Designing a minibinder against RimM

The target is the ribosome maturation factor RimM from Micrococcaceae.

Target sequence: MRLQVARIGKPHGIRGEVTVQVLTDVPDDRFAPGEVLHVIDGPVKTLTVTKSRWNKTILLVDFAEIKDRNMAETFRQARLEIEVTGEEESASDEWYEHELLDLKVIHDGKQVGVITALRTNPAQDLLVFKDLNGEEVYLPFVDEFVPDVDPEAGTVTITPPAGLLELNQGEEEK

Starting binder sequence: SYFRFRRTRITEESLLLWIKVLKRLQDMIEMALEDGDELEYEFASRDYEIDLAAYIAAKPEWIKEQLAAQ

Predicted complex (target, then binder):
Amino acid sequence: MRLQVARIGKPHGIRGEVTVQVLTDVPDDRFAPGEVLHVIDGPVKTLTVTKSRWNKTILLVDFAEIKDRNMAETFRQARLEIEVTGEEESASDEWYEHELLDLKVIHDGKQVGVITALRTNPAQDLLVFKDLNGEEVYLPFVDEFVPDVDPEAGTVTITPPAGLLELNQGEEEK
Amino acid sequence: SYFRFRRTRITEESLLLWIKVLKRLQDMIEMALEDGDELEYEFASRDYEIDLAAYIAAKPEWIKEQLAAQ
Repeated sequence: MRLQVARIGKPHGIRGEVTVQVLTDVPDDRFAPGEVLHVIDGPVKTLTVTKSRWNKTILLVDFAEIKDRNMAETFRQARLEIEVTGEEESASDEWYEHELLDLKVIHDGKQVGVITALRTNPAQDLLVFKDLNGEEVYLPFVDEFVPDVDPEAGTVTITPPAGLLELNQGEEEK
Repeated sequence: SYFRFRRTRITEESLLLWIKVLKRLQDMIEMALEDGDELEYEFASRDYEIDLAAYIAAKPEWIKEQLAAQ
């Protein structure tokens, strides 16, 4: 099982250092020298941390495989993941992304959209769905807003906060 | 390549973590602007707008007050 720990932002300087958006609650452990991270949507499969430092809240990381700014440019928006050891467990209250994709979003008994993605971060995962007008909606994945998830029926039921579904309609009418 | 998702609960502790995410994105936007990096500015600004809009929808007065205080 893999866990996302960062997204690479931009090159910093000329020697291959990059900014990272931290997506883990233990960044000093995950980005310690010698740590090896899996790369998704990047030109190589792994990156090895050689050094990390903080600039305000921004983590700056040197990787052994990134030698200069030109190479660092090829890693923009790449995702970094770690392998975590554990047994796969069937749980009625947990789902893989592929089990949630394409579910019909039901609000007040009517379909209002289809799940297209999950947006993750260490504070709060968001359900991403495309509404009937083709607009993206981002809904916090919390018990209050998502009372039922039923992959067998192909549905997810939502009780969204007031105004969330209407924001795109109001903007378009104006 | 992927992991499991579950529903969470909104708590005072989770709301403080929401603010930390927003503050980090603000700092990333500021650094991109200072460095003249238009690509990162666009990506970080989009991320900020998405997360901010979702968090405000959930807790409008709390989020607005916390961001104004800091």

All structures and binding effects here are computed estimates, and only experiments could confirm them.

The first design, Arg24Glu + Ala54Asn, is predicted to bind far worse than the starting sequence. Arg24, in the binder's first helix, lies against target Trp54, whereas glutamate only grazes Thr57 and Ile58. In the second helix, asparagine at 54 keeps target Pro140 but exchanges Leu126 for Tyr138. A polar amide may suit this largely nonpolar patch poorly, though either change could be responsible.

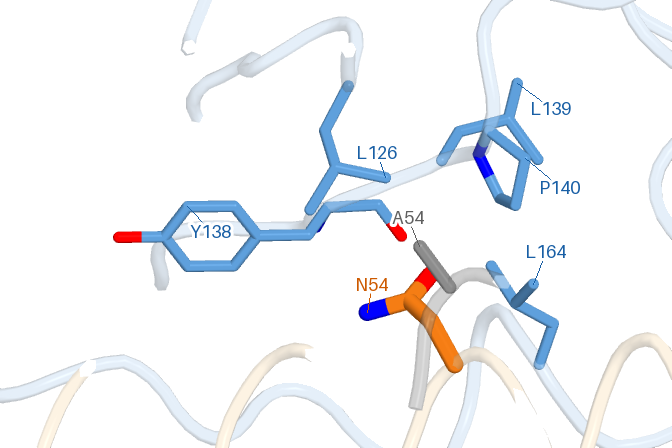
Ala54Asn near target Leu126, Tyr138 and Pro140, with the old side chain gray, the new one orange and target residues blue. Each close-up shows one of several predicted models, with close polar atoms joined by dashes; only those that persist from model to model count as bonds in the text.

Leu39Glu + Asp51Ser ranks lower than the starting sequence. Both positions lie in the second helix. Glutamate at 39 adds a salt bridge to target Arg76, which leucine simply rests against. Serine at 51, however, gives up aspartate's salt bridge to target Arg119 and scarcely reaches Asn121. The lost charge pair may matter more than the new one.

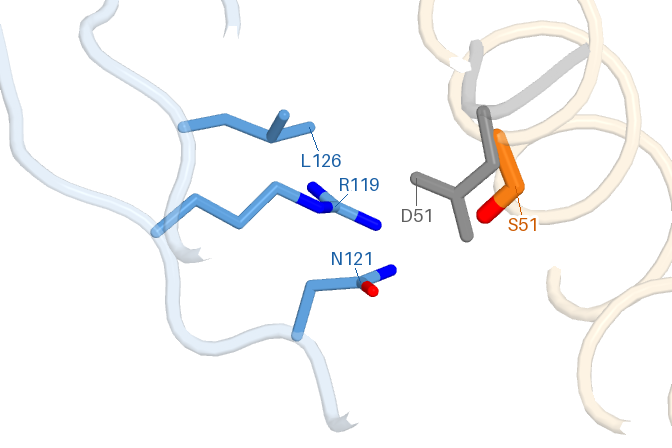
Asp51Ser with target Arg119, Asn121 and Leu126.

Arg7Lys + Leu39Glu is predicted to improve binding. In the binder's N-terminal loop, lysine keeps arginine's salt bridge to target Asp143 and its contacts with Phe141, Val142 and Val146. It loses a hydrogen bond to Pro147, trades the Asp93 salt bridge for a backbone hydrogen bond, and adds contact with Trp95. Glu39 again pairs with target Arg76, this time with binder Asp51 intact. Neither change is tested alone, and both are carried forward as the parent sequence.

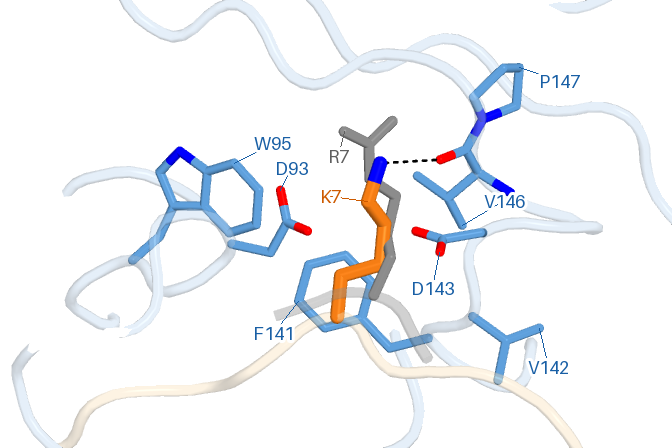
Arg7Lys among target Asp93, Trp95, Phe141, Asp143 and Val146.

For Arg4Glu + Asp37Glu, the predicted effect is strongly negative. Loop residue Arg4 touches target Met1, Trp95 and Tyr96 and forms a salt bridge with Glu94; glutamate instead puts like charges together. Asp37, between the binder's helices, contacts target Lys10 and pairs with Arg76. Glutamate there holds neither despite its identical charge, suggesting that side-chain length matters.

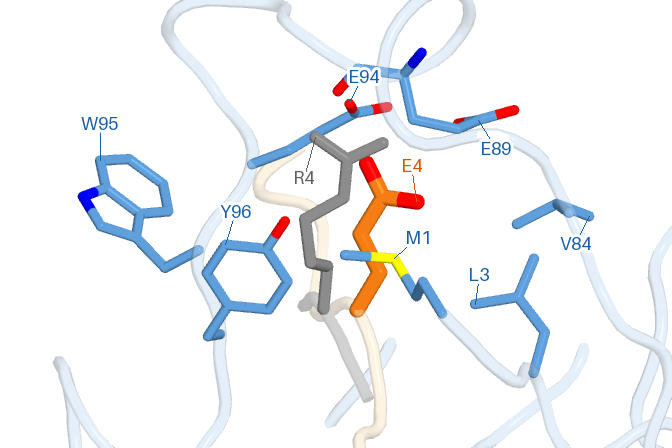
Arg4Glu with target Met1, Glu94, Trp95 and Tyr96.

Phe5Trp + Arg24Ala is inferior to the parent sequence by the score. Tryptophan keeps the loop's backbone hydrogen bond to target Trp95 and reaches Leu100, Arg119 and Thr120, but loses Phe141. Alanine at 24 is too short to maintain arginine's contacts with target Val22 and Trp54. The larger ring's extra reach may not make up for these losses.

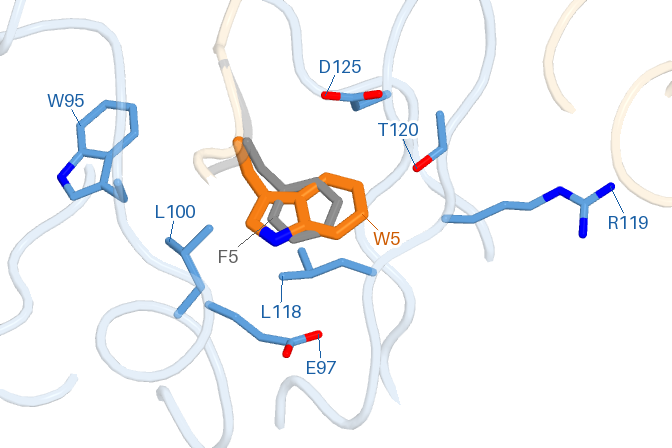
Phe5Trp with target Trp95, Leu100, Leu118 and Thr120.

Pro60Ala + Glu61Gln ranks higher than the parent sequence. Position 60, in the second helix, has no lasting target contact with either residue, but alanine generally suits a helix better than proline. Glu61 also lacks a stable contact, whereas glutamine settles against target Glu144 and Phe145. Removing a negative charge beside Glu144 plausibly permits this approach, and binder Ile10 gains a backbone hydrogen bond to the same residue. Both changes join the parent sequence.

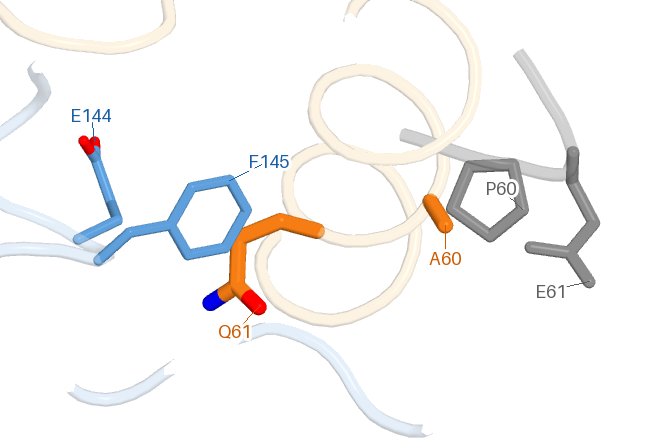
Pro60Ala + Glu61Gln near target Glu144 and Phe145, with the old binder overlaid on the new pose.

Lys23Arg + Leu25Asn is predicted to impair binding. In the first helix, Lys23 rests on target Thr57 and Leu25 on Gln21, and both replacements make only glancing contact. Binder Arg24 also loses target Trp54, while binder Met28 moves from Val20 and Gln21 to Thr19. Replacing leucine with a polar residue of lower helix propensity may disturb how this helix sits.

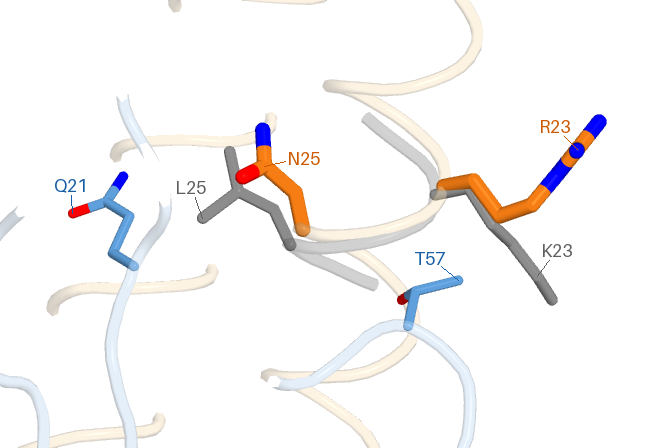
Lys23Arg + Leu25Asn with target Gln21 and Thr57.

Arg9Lys + Asp35Asn ranks far lower than the parent sequence. Lysine in the loop retains the backbone hydrogen bond to target Gln124 but drops arginine's contact with Asp143. At the end of the first helix, neutral asparagine cannot replace the salt bridge from Asp35 to target Lys10. Changes that look conservative can still remove specific interactions.

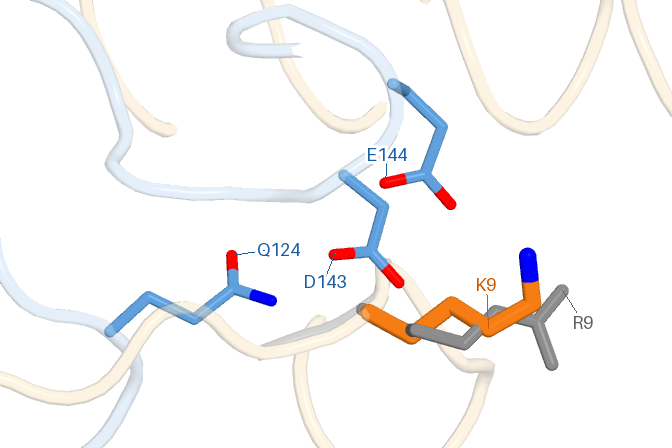
Arg9Lys with target Gln124, Asp143 and Glu144.

With Arg24Tyr + Phe43Glu, the design is predicted to bind much worse. Tyrosine contacts target Gln21 and Ile58 in place of Val22, Trp54 and Thr57. Glutamate, tyrosine and alanine at 24 thus all lose Trp54, which may favor arginine's long, flat-ended side chain, although each comes with a second change. In the second helix, Glu43 gains a salt bridge to target Arg76 but sacrifices phenylalanine's packing against target Arg7 and Gln77.

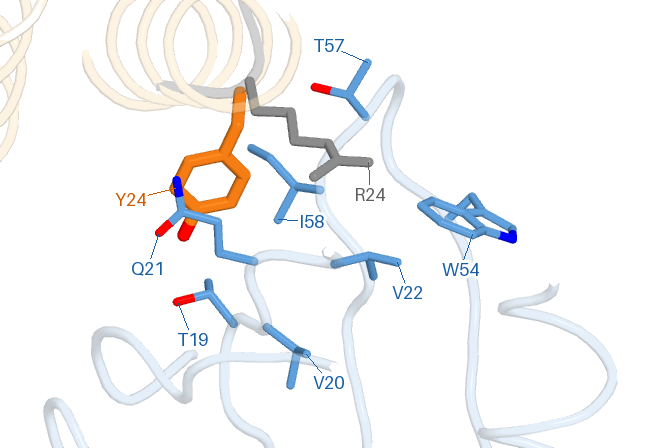
Arg24Tyr with target Gln21, Val22, Trp54 and Ile58.

The predicted effect of Tyr2Lys + Glu40Arg is negative. Near the binder's N-terminus, lysine keeps little of tyrosine's contact with target Tyr96. Glu40, in the second helix, pairs with target Arg7 and lies against Gly9 and Lys10, while arginine finds no steady partner. Repulsion from this basic patch could explain why the binder shifts position.

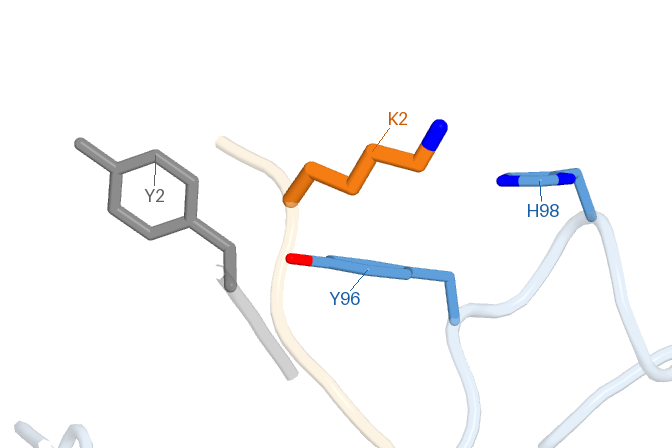
Tyr2Lys near target Tyr96 and His98, with the old binder overlaid on the new pose.

Glu39Gln + Ala54Ile is predicted to bind worse than the parent sequence. Glutamine still touches target Arg76, but without the salt bridge. Isoleucine keeps target Leu126 and adds Pro140, yet nearby binder Ile50 and Asp51 lose their interactions with target Arg119. As with asparagine at 54, a side chain larger than alanine may alter the seating of the second helix.

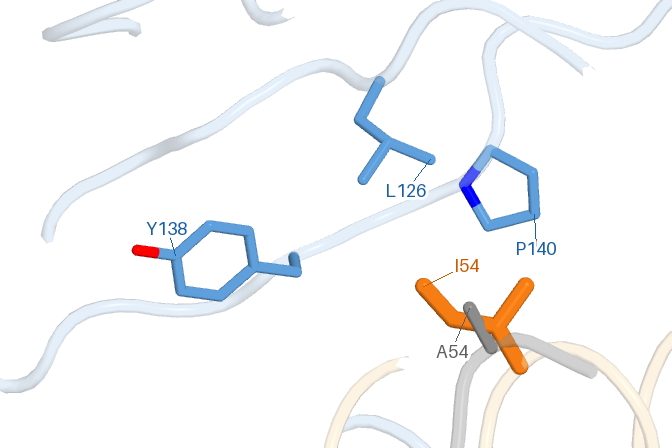
Ala54Ile with target Leu126, Tyr138 and Pro140.

Phe3Asp + Lys7Tyr is far inferior by the score. Aspartate loses phenylalanine's hydrophobic contact with target Leu3. Tyrosine at 7 touches only target Asp93, giving up the Asp143 salt bridge and the contacts with Trp95, Phe141, Val142 and Val146. Binder Thr8 also loses its backbone hydrogen bond to target Phe141. The site seems to suit a flexible, positively charged side chain at 7, which both lysine and arginine provide.

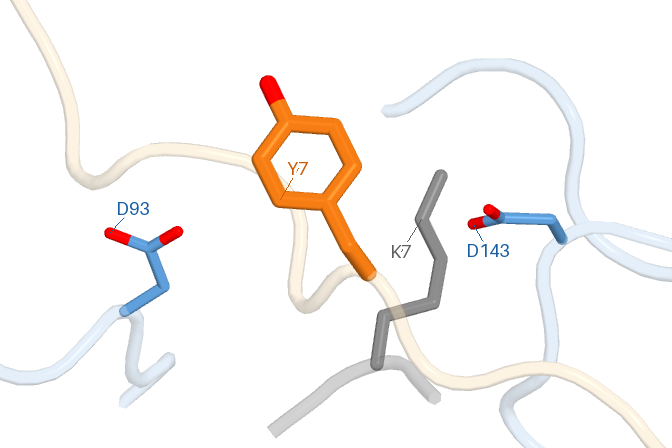
Lys7Tyr near target Asp93 and Asp143, with the old binder overlaid on the new pose.

Asp27Trp + Asp37Asn is predicted to impair binding severely. Asp27, in the first helix, hydrogen-bonds to target Thr57 and touches Ile58, whereas bulky tryptophan makes no persistent contact. Asparagine at 37 loses target Lys10 and Arg76, and the binder's pose moves. Together with the earlier glutamate, this suggests that position 37 needs both aspartate's charge and its short reach.

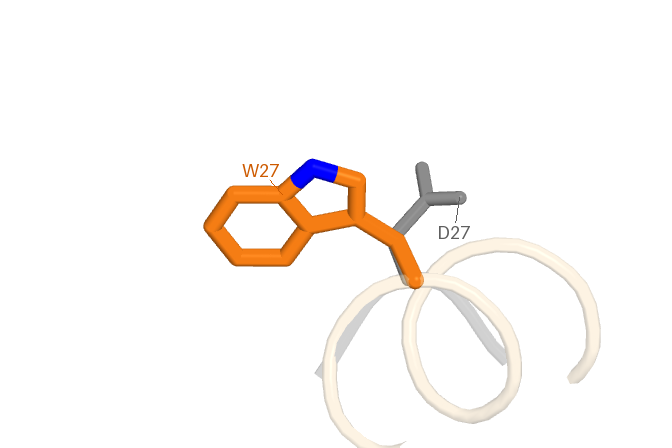
Asp27Trp, with the old binder overlaid on the new pose and no target residue near enough to draw.

Ala58Lys + Glu65Lys ranks much lower than the parent sequence. In the second helix, Ala58 only brushes target Gln124 and Phe145, while lysine hydrogen-bonds to Gln124 and touches Pro140. Lys65 turns a like-charge encounter with target Glu144 into a salt bridge. These local gains do not explain the result, though contacts disappear elsewhere, between binder Tyr2, Arg9 and Ile10 and target Tyr96, Gln124 and Phe145, respectively.

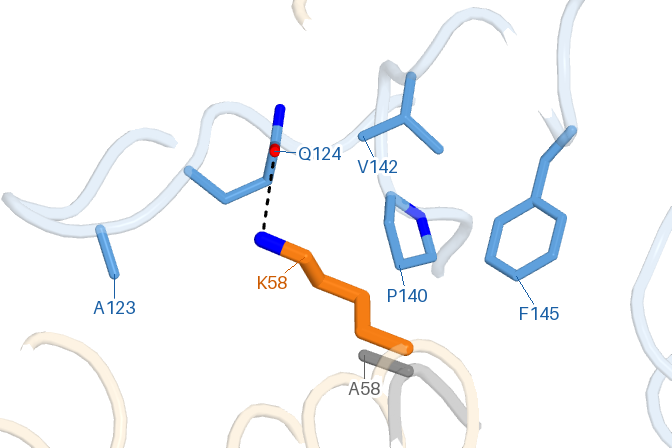
Ala58Lys with target Gln124, Pro140 and Phe145.

For Arg6Glu + Ile50Arg, the predicted effect is negative. Glutamate in the loop keeps the backbone hydrogen bond to target Asp125, but loses the Asp93 salt bridge and sits near the like-charged Glu94. In the second helix, arginine at 50 retains target Tyr138 but loses isoleucine's contact with Arg119. Binder Asp47 and Asp51 also lose their salt bridges to Arg119, perhaps because the added positive charge displaces it.

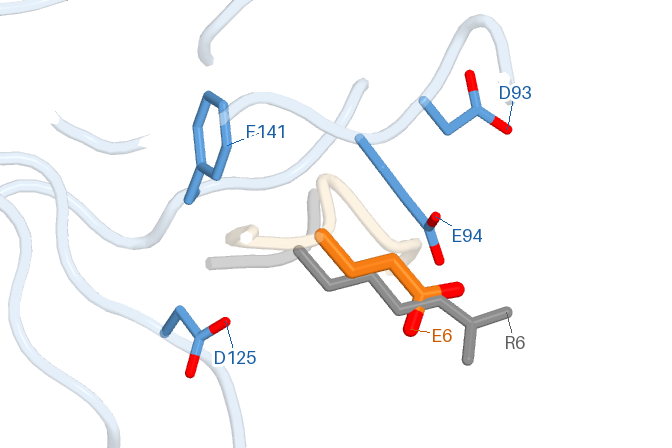
Arg6Glu with target Asp93, Glu94 and Asp125.

The best design overall carries Arg7Lys + Leu39Glu + Pro60Ala + Glu61Gln. It is predicted to bind far better than the starting sequence, and its interface is modelled with confidence.

Final binder sequence: SYFRFRKTRITEESLLLWIKVLKRLQDMIEMALEDGDEEEYEFASRDYEIDLAAYIAAKAQWIKEQLAAQ

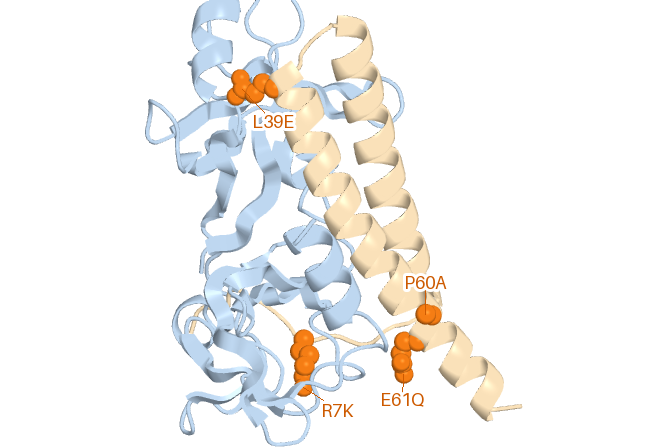
The final complex, with the target pale blue, the binder pale orange and side chains that differ from the start as orange spheres.

Because the changes come in pairs, preferences at single positions remain inferences. In the binder's N-terminal loop, the predictions favor aromatic residues at 2, 3 and 5, against target Tyr96, Leu3 and Leu118, respectively. They favor arginine at 4, 6 and 9 and lysine at 7, facing the acidic surface around target Asp93, Glu94 and Asp143. Acidic replacements in this loop are best avoided.

In the first helix and the following turn, the predictions favor binder Lys23, Arg24, Leu25 and Asp27 along target Gln21, Trp54 and Thr57. Binder Asp35, Asp37, Glu39 and Glu40 supply the negative charge that suits target Arg7, Lys10 and Arg76, and designs that neutralize or reverse it rank lower.

In the second helix, the predictions favor hydrophobic Phe43 and Ile50, with Asp47 and Asp51 paired to target Arg119. They also favor small alanines at binder positions 54, 58 and 60, and neutral Gln61 beside target Glu144 and Phe145. Added bulk or a new salt bridge is best avoided when it comes at the expense of these existing contacts.